# Engineering a minibinder against a Bacteroidales peptidyl-prolyl isomerase

The target is a peptidyl-prolyl cis-trans isomerase from Bacteroidales, a type of enzyme that speeds rotation about the peptide bond preceding proline. Its binding site combines aromatic and aliphatic side chains with charged aspartates and an arginine.

Target sequence: MSKKTEYLQKNADFLAALRKEEDIKELPCGVFYRIVAEGKGVSRQPNIRSVVSVHYTGTLINGRIFDDTRRIKCPAAFRLKDVITGWQIALPRMHVGDRWIIYIPSEAGYGKRAIGQIPGNSTLIFDVELLSIA

Starting 70-residue minibinder: DPVEEIRRRFRPPESFAPLVERYGKEAFARATGLSVQRVASIYYFYKAPEVFSPEAREYYRELVRRLKPQ

Structure prediction before any mutation:
Amino acid sequence: MSKKTEYLQKNADFLAALRKEEDIKELPCGVFYRIVAEGKGVSRQPNIRSVVSVHYTGTLINGRIFDDTRRIKCPAAFRLKDVITGWQIALPRMHVGDRWIIYIPSEAGYGKRAIGQIPGNSTLIFDVELLSIA
Amino acid sequence: DPVEEIRRRFRPPESFAPLVERYGKEAFARATGLSVQRVASIYYFYKAPEVFSPEAREYYRELVRRLKPQ
């Protein structure tokens, strides 16, 4: 079995196992999430055209961090329609102040082609905190 | 090939936003090794820098200045 095929299978197995965990919730396109914290009081939700500010940490199934805003204490901001499909599916269901772990299959993430240190066919794991909606 | 066009044309920092607009965030991410989310945030920094703290603005300026196509 090739290294590429083994990696593809490991990422698929991770998601299959994840579906069985008690705190996991399912969204369209094979996206899953787990709630870490909920925001307080009246909660706003973004839509696809919203500009959001977030803290996030992105990791691969082997634990490697490929992107992180928390170490540098520098929140990211962007229009939601400008980021990957998995975020466009998940974030509109979050409320300001929420912190979720979002699990994104490669089809809703970066797909089959590598980007930097992220191999093709990677499941993406994002610990996302929704800080504000602009 | 958009990735090769970006590699050929990238002149930081001035070319960041125009190349993202022309070829898209995914192609730019592939050309540079940045995540798509990171490209989207830097792009928004160039459109609305006032949203970012002075520390974040300095961080993004330096990051783009050092950025090289892969």

The binder meets this site through helices 3, 4 and 5 and their connecting loops. Every mutation is in the binder, and each mutant is made from and compared with the current lead, initially the starting design. All structures and changes in binding described here are computed, not measured.

1. L34Q replaces a loop leucine that only grazes target I115. Against the target, the variant is predicted to perform on par with the current lead. Glutamine makes the same marginal contact, suggesting that this side chain contributes little to the interface. The mutation is not kept.

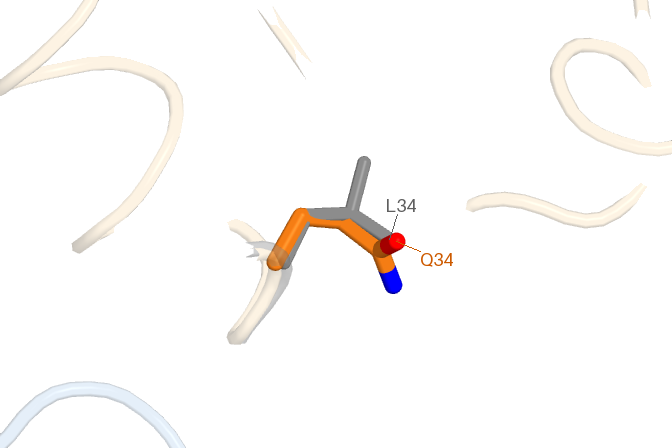
L34Q is shown with the old side chain gray and the new one orange; target residues, blue in other close-ups, are too distant to appear. Here and below, any dashes link polar atoms that lie close in one sampled model; some don't hold up in repeat predictions, and the text doesn't count them.

2. K25R+R30K+F52E alters a lysine salt-bridged to target D82, an arginine hydrogen-bonded to the target backbone at Y110, R113 and A114, and a phenylalanine resting on target A77. Predicted affinity declines sharply from the current lead, and no reliable bound structure emerges. The first two mutations preserve charge, so replacing a hydrophobic ring with a carboxylate is the likeliest cause, although it is not tested alone.

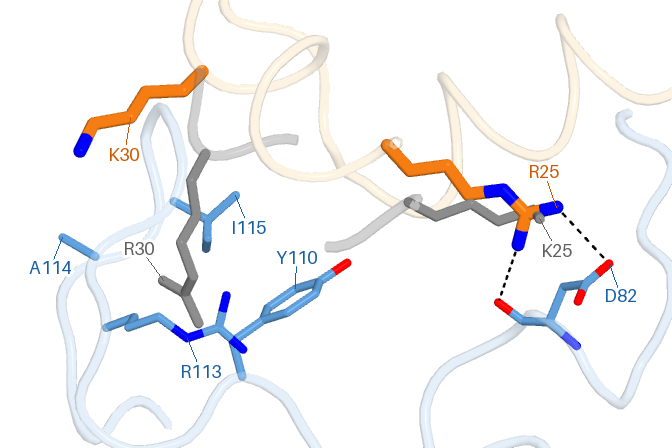
R30K and K25R are shown with target D82, Y110, R113, A114 and I115.

3. A29I+R30M+R38L changes two helix 3 residues touching target I115, including the backbone-binding R30, and an arginine salt-bridged to target D67. In this mutant, modelled binding is diminished. The binder shifts, none of the new side chains holds a steady contact, and binder S35 loses its hydrogen bond to target D67. Removing both arginines may cost polar contacts that help orient the binder.

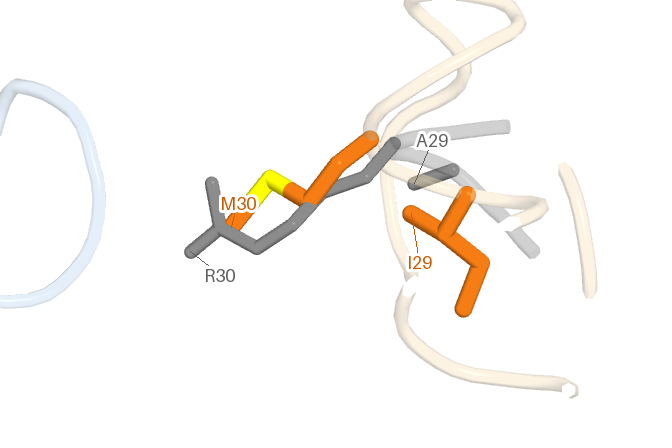
R30M and A29I are shown with the old binder laid onto the new pose and no target residue near enough to draw.

4. K25H+A29I+A56V changes the residues touching target D82, I115 and C74, respectively. The variant is predicted to perform far worse against the target than the current lead. It cannot be placed with confidence, so contacts offer no explanation. Histidine, being mostly neutral, could forfeit the salt bridge, and the branched replacements could crowd spaces that suit alanine.

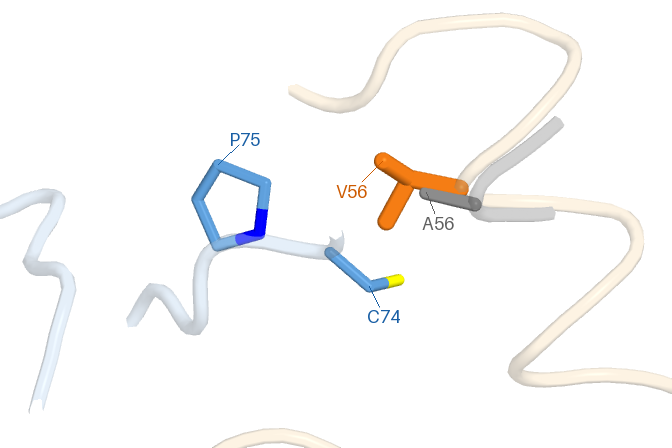
A56V is shown with target C74 and P75.

5. A29S+R30E+P69A changes the alanine on target I115, the arginine bonded to the neighboring target backbone, and a proline with no lasting contact. Predicted affinity shows no real departure from the current lead, which stays. Binder E30 gives up the backbone hydrogen bonds but forms a salt bridge with target R113. Trading like-charge repulsion for attraction plausibly offsets the loss.

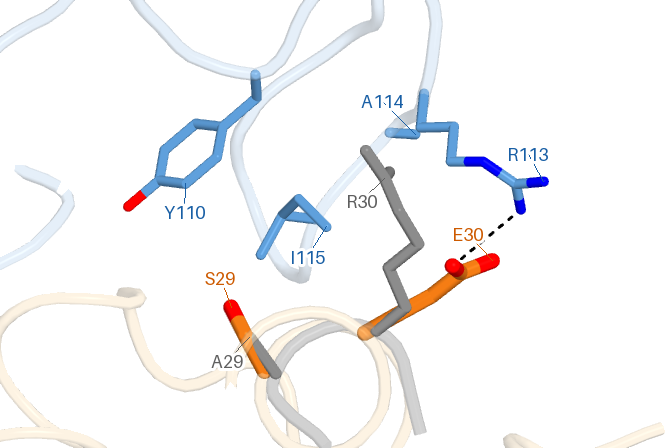
R30E and A29S appear beside target Y110, R113, A114 and I115.

6. S41M replaces a helix 4 serine that lies against target A76 and hydrogen-bonds to the backbone of target A77. In this mutant, computed binding is greatly diminished, and no convincing complex forms. Methionine is much longer and lacks a hydroxyl, so crowding, loss of the hydrogen bond, or both are probably responsible.

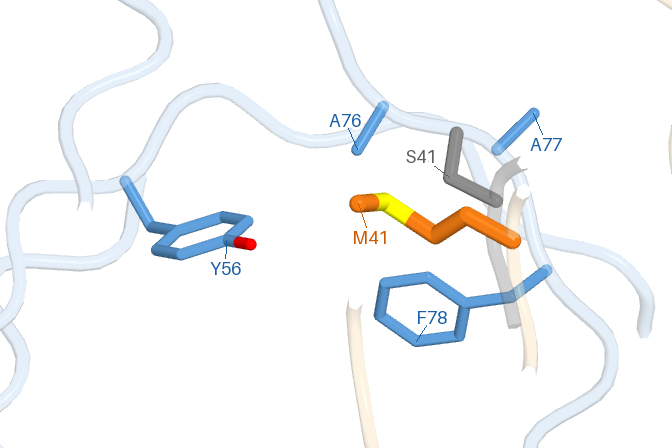
S41M is shown with target Y56, A76, A77 and F78.

7. V36E+Q37A+R38E rewrites the start of helix 4. Binder V36 touches target I84 and Y110, Q37 reaches into a pocket including target Y56 and W87, and R38 pairs with target D67. Against the target, the variant is expected to perform far worse than the current lead. No dependable pose results. Placing carboxylates against both a hydrophobic patch and an aspartate is a likely reason.

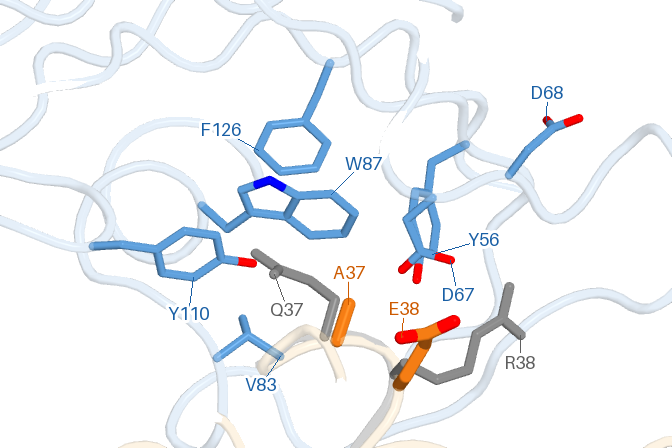
Q37A and R38E, laid onto the earlier design's pose, are shown with target residues including Y56, D67, W87 and Y110.

8. F52S removes the loop phenylalanine resting on target A77. Predicted affinity falls steeply from the current lead. Serine makes no stable contact, and binder A40 also loses its packing against target F78. The ring may therefore help seat helix 4 as well as cover target surface, which would also account for mutant 2.

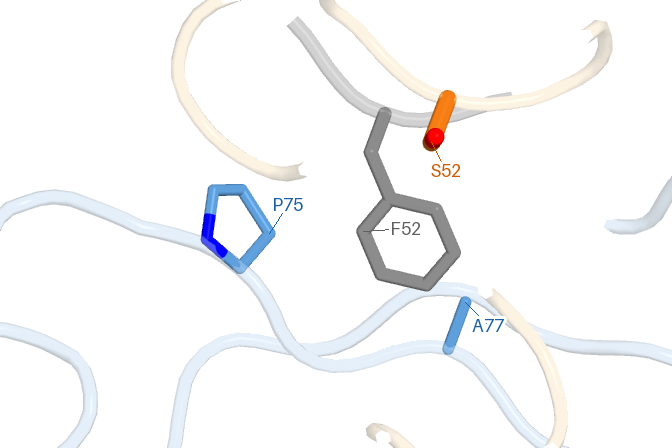
F52S appears beside target P75 and A77.

9. R30E+Q37P+S41A changes the arginine near target R113, the pocket glutamine hydrogen-bonded to target Y110, and the serine bonded to the backbone of target A77. In this mutant, predicted binding is severely diminished, with no trustworthy pose. Since R30E is tolerated in mutant 5, suspicion falls on the other two mutations, each of which removes a hydrogen-bonding group. This mutant cannot separate them.

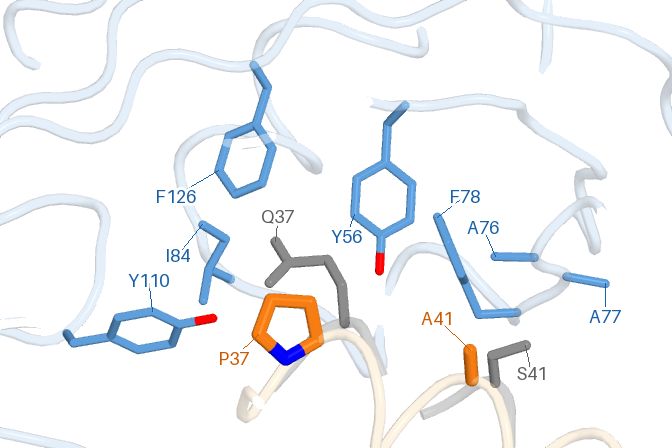
Q37P and S41A are shown with target residues including Y56, A76, A77 and Y110.

10. S35T adds a methyl group to the loop serine that touches and hydrogen-bonds to target D67. Against the target, the variant is predicted to perform better than the current lead. Threonine keeps the hydrogen bond and also reaches target F66, while binder V36 gains contact with target V83. Extra nonpolar packing with the hydroxyl intact probably explains the gain. S35T is carried forward.

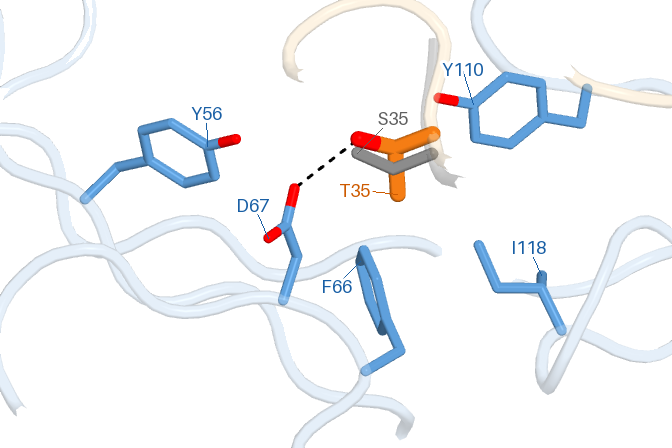
S35T is shown with target Y56, F66, D67, Y110 and I118.

11. A29M+Y44F+F52L changes an alanine now just brushing target I115, a tyrosine lying across target V51, A77 and F78, and the phenylalanine on target A77. Computed affinity shows a large decline from the current lead. Binder M29 packs against target Y110 and I115, but R30 loses its backbone hydrogen bonds, F44 no longer reaches target F78, and L52 disengages. Given mutant 8, losing F52 probably contributes.

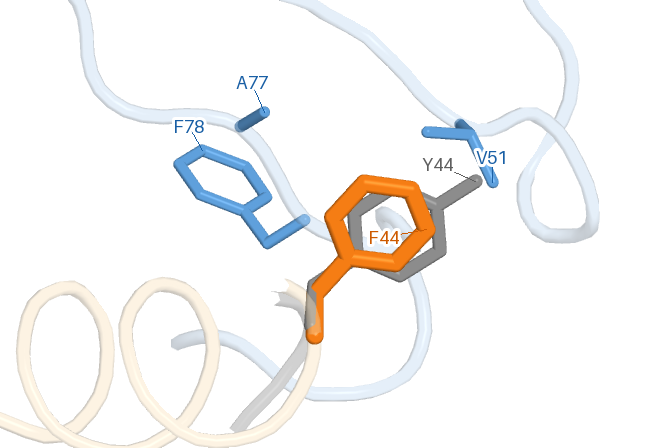
Y44F is shown with target V51, A77 and F78.

12. K25V+R30E+Q37P replaces the lysine paired with target D82, the arginine beside target R113, and the glutamine contacting target Y56, V83, I84, W87 and Y110. In this mutant, modelled binding is enhanced, and it becomes the current lead. Binder V25 still touches target D82, P37 sits against target Y56 and W87, and the unchanged binder E26 forms a salt bridge with target R113. Better charge matching may help, though no mutation is isolated. Proline is often tolerated near the start of a helix, and its acceptance here points to S41A as the likely liability in mutant 9.

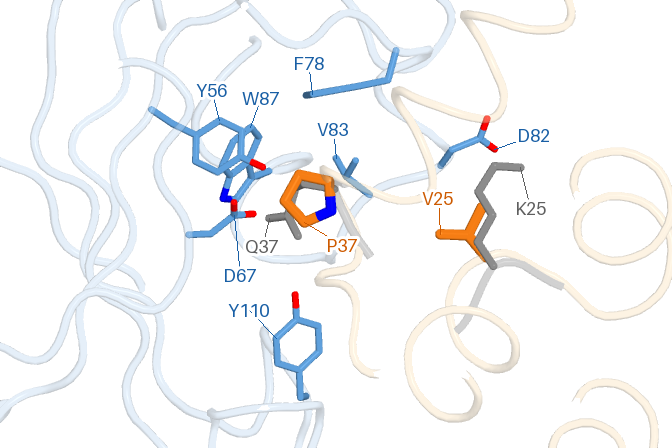
Q37P and K25V appear with target residues including Y56, D82, W87 and Y110.

13. V25S puts a small polar residue in place of the valine touching target D82. The variant is predicted to perform about as well as the current lead and is not kept. Serine hydrogen-bonds to the backbone of target D82, apparently an even trade for the lost packing. Target R113 also switches its salt bridge from binder E26 to E30.

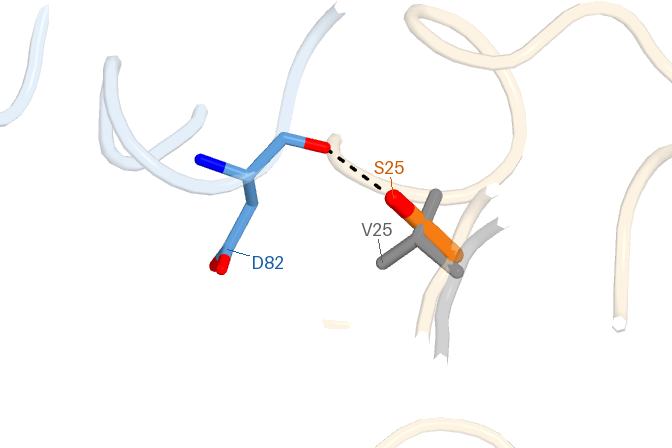
V25S is shown beside target D82.

14. Y44L+Y46L+V51F changes the tyrosine on target V51, A77 and F78, a tyrosine without a steady contact, and the binder's own V51, which skims target A77. Predicted affinity improves over the current lead. Binder L44 retains target A77 and F78, while F51 takes over the contact with target V51 and extends to target A134. Broader hydrophobic coverage is a plausible reason, although the individual contributions are unresolved. All three mutations are carried forward.

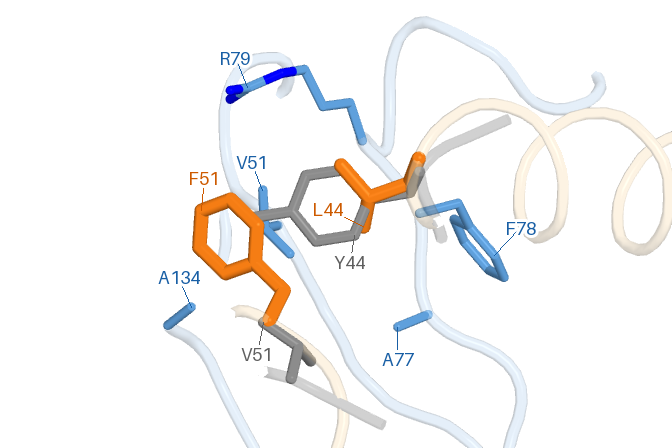
Binder mutations Y44L and V51F are shown with target V51, A77, F78, R79 and A134.

15. A29G+A40V+A56V replaces three alanines: the first touches target I115, the second target F78 and D82, and the third grazes target C74. In this mutant, expected binding is greatly diminished. Binder G29 scarcely reaches target I115, V40 keeps the same partners, and V56 meets target P75. These contacts do not explain so large a loss. Glycine and valine both favor helices less than alanine does, which may matter at these helical positions.

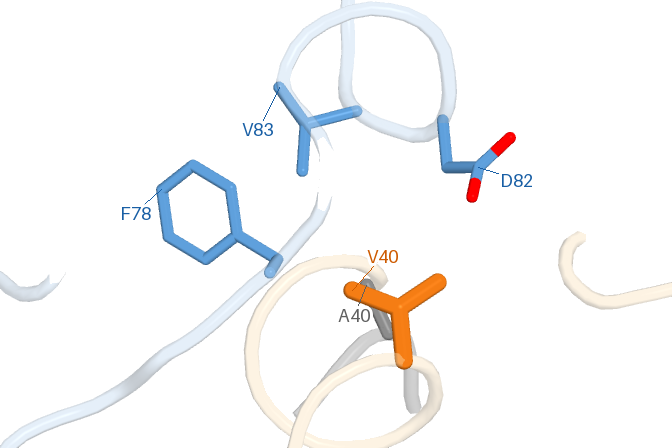
A40V is shown with target F78, D82 and V83.

16. V36M+L44F+Y60E changes the valine on target V83, I84 and Y110, the leucine on target A77 and F78, and a tyrosine on target C74. Against the target, the variant is predicted to perform far worse than the current lead. Binder M36 and F44 keep those partners, but E60 loses contact, and A29, R38 and A40 each lose some packing. The missing tyrosine, or added bulk disturbing the fit, could be responsible.

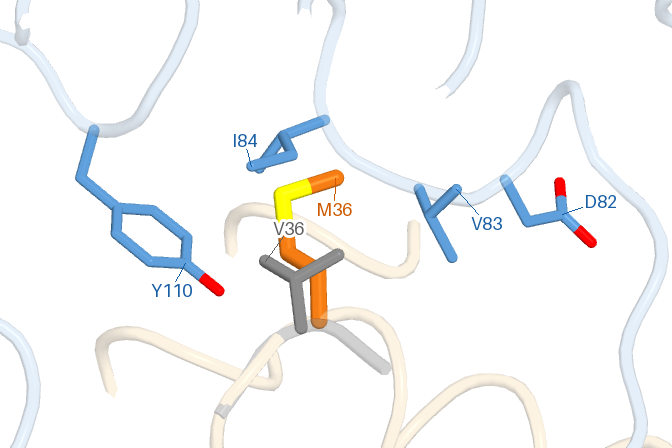
V36M appears with target D82, V83, I84 and Y110.

17. P37Q restores glutamine in place of the proline against target Y56 and W87. Predicted affinity is essentially unchanged from the current lead, so proline stays. Glutamine additionally touches target F78 and V83, perhaps at the cost of ordering a flexible side chain. The tie suggests that the gain in mutant 12 owes more to its other mutations.

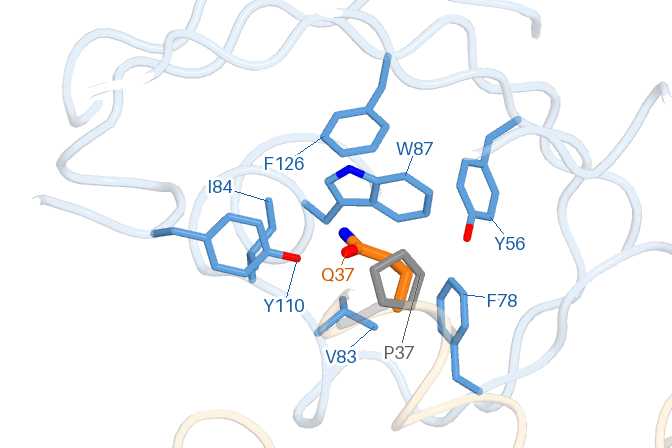
P37Q is shown with target residues including Y56, F78, V83 and W87.

18. T35S+V36E+F51R changes the threonine on target F66 and D67, the valine on target V83, I84 and Y110, and the phenylalanine on target V51 and A134. In this mutant, computed binding is severely diminished, and the binder finds no reliable placement. Serine serves at position 35 in the starting design, so the two charges introduced at hydrophobic contacts are the likelier cause.

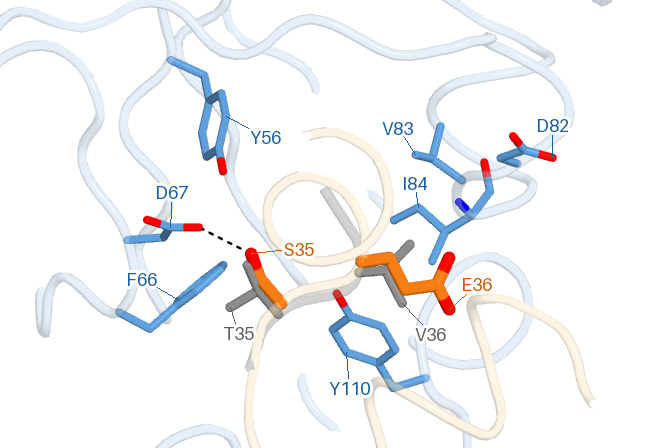
V36E and T35S are shown with target residues including F66, D67, V83, I84 and Y110.

The best design is mutant 14, which carries K25V+R30E+S35T+Q37P+Y44L+Y46L+V51F. It is predicted to bind far better than the starting design, and its interface is modelled with confidence.

Final sequence: DPVEEIRRRFRPPESFAPLVERYGVEAFAEATGLTVPRVASIYLFLKAPEFFSPEAREYYRELVRRLKPQ

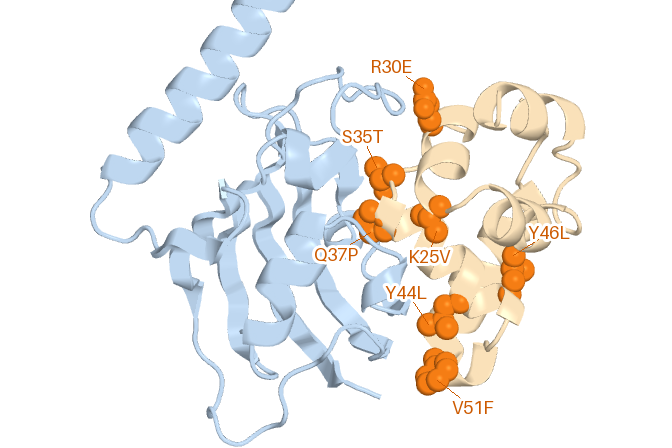
The final complex is shown with the target pale blue, the binder pale orange, and side chains that differ from the start as orange spheres.

The predictions favor an interface centered on helix 4 and its flanking loops. Binder position 35 does better with threonine, which both hydrogen-bonds to target D67 and touches target F66. Valine at 36 suits target V83, I84 and Y110, while either proline or glutamine at 37 fits against target Y56 and W87. Arginine at 38 complements target D67, alanine at 40 lies against target F78, and serine at 41 bonds to the target backbone. Leucine at 44 and phenylalanines at 51 and 52 cover the nonpolar surface around target V51, A77 and A134. At the edges, the favored design offers glutamate at 30 to target R113 and tyrosines at 59 and 60 to target C74, while positions 25 and 34 allow some variation.

The predictions argue most directly against methionine at 41 and against losing the ring at 52. Combined mutants also caution against charges at 36 and 51, removing the hydroxyl at 41, phenylalanine at 44, and bulkier replacements for the alanines at 29, 40 and 56.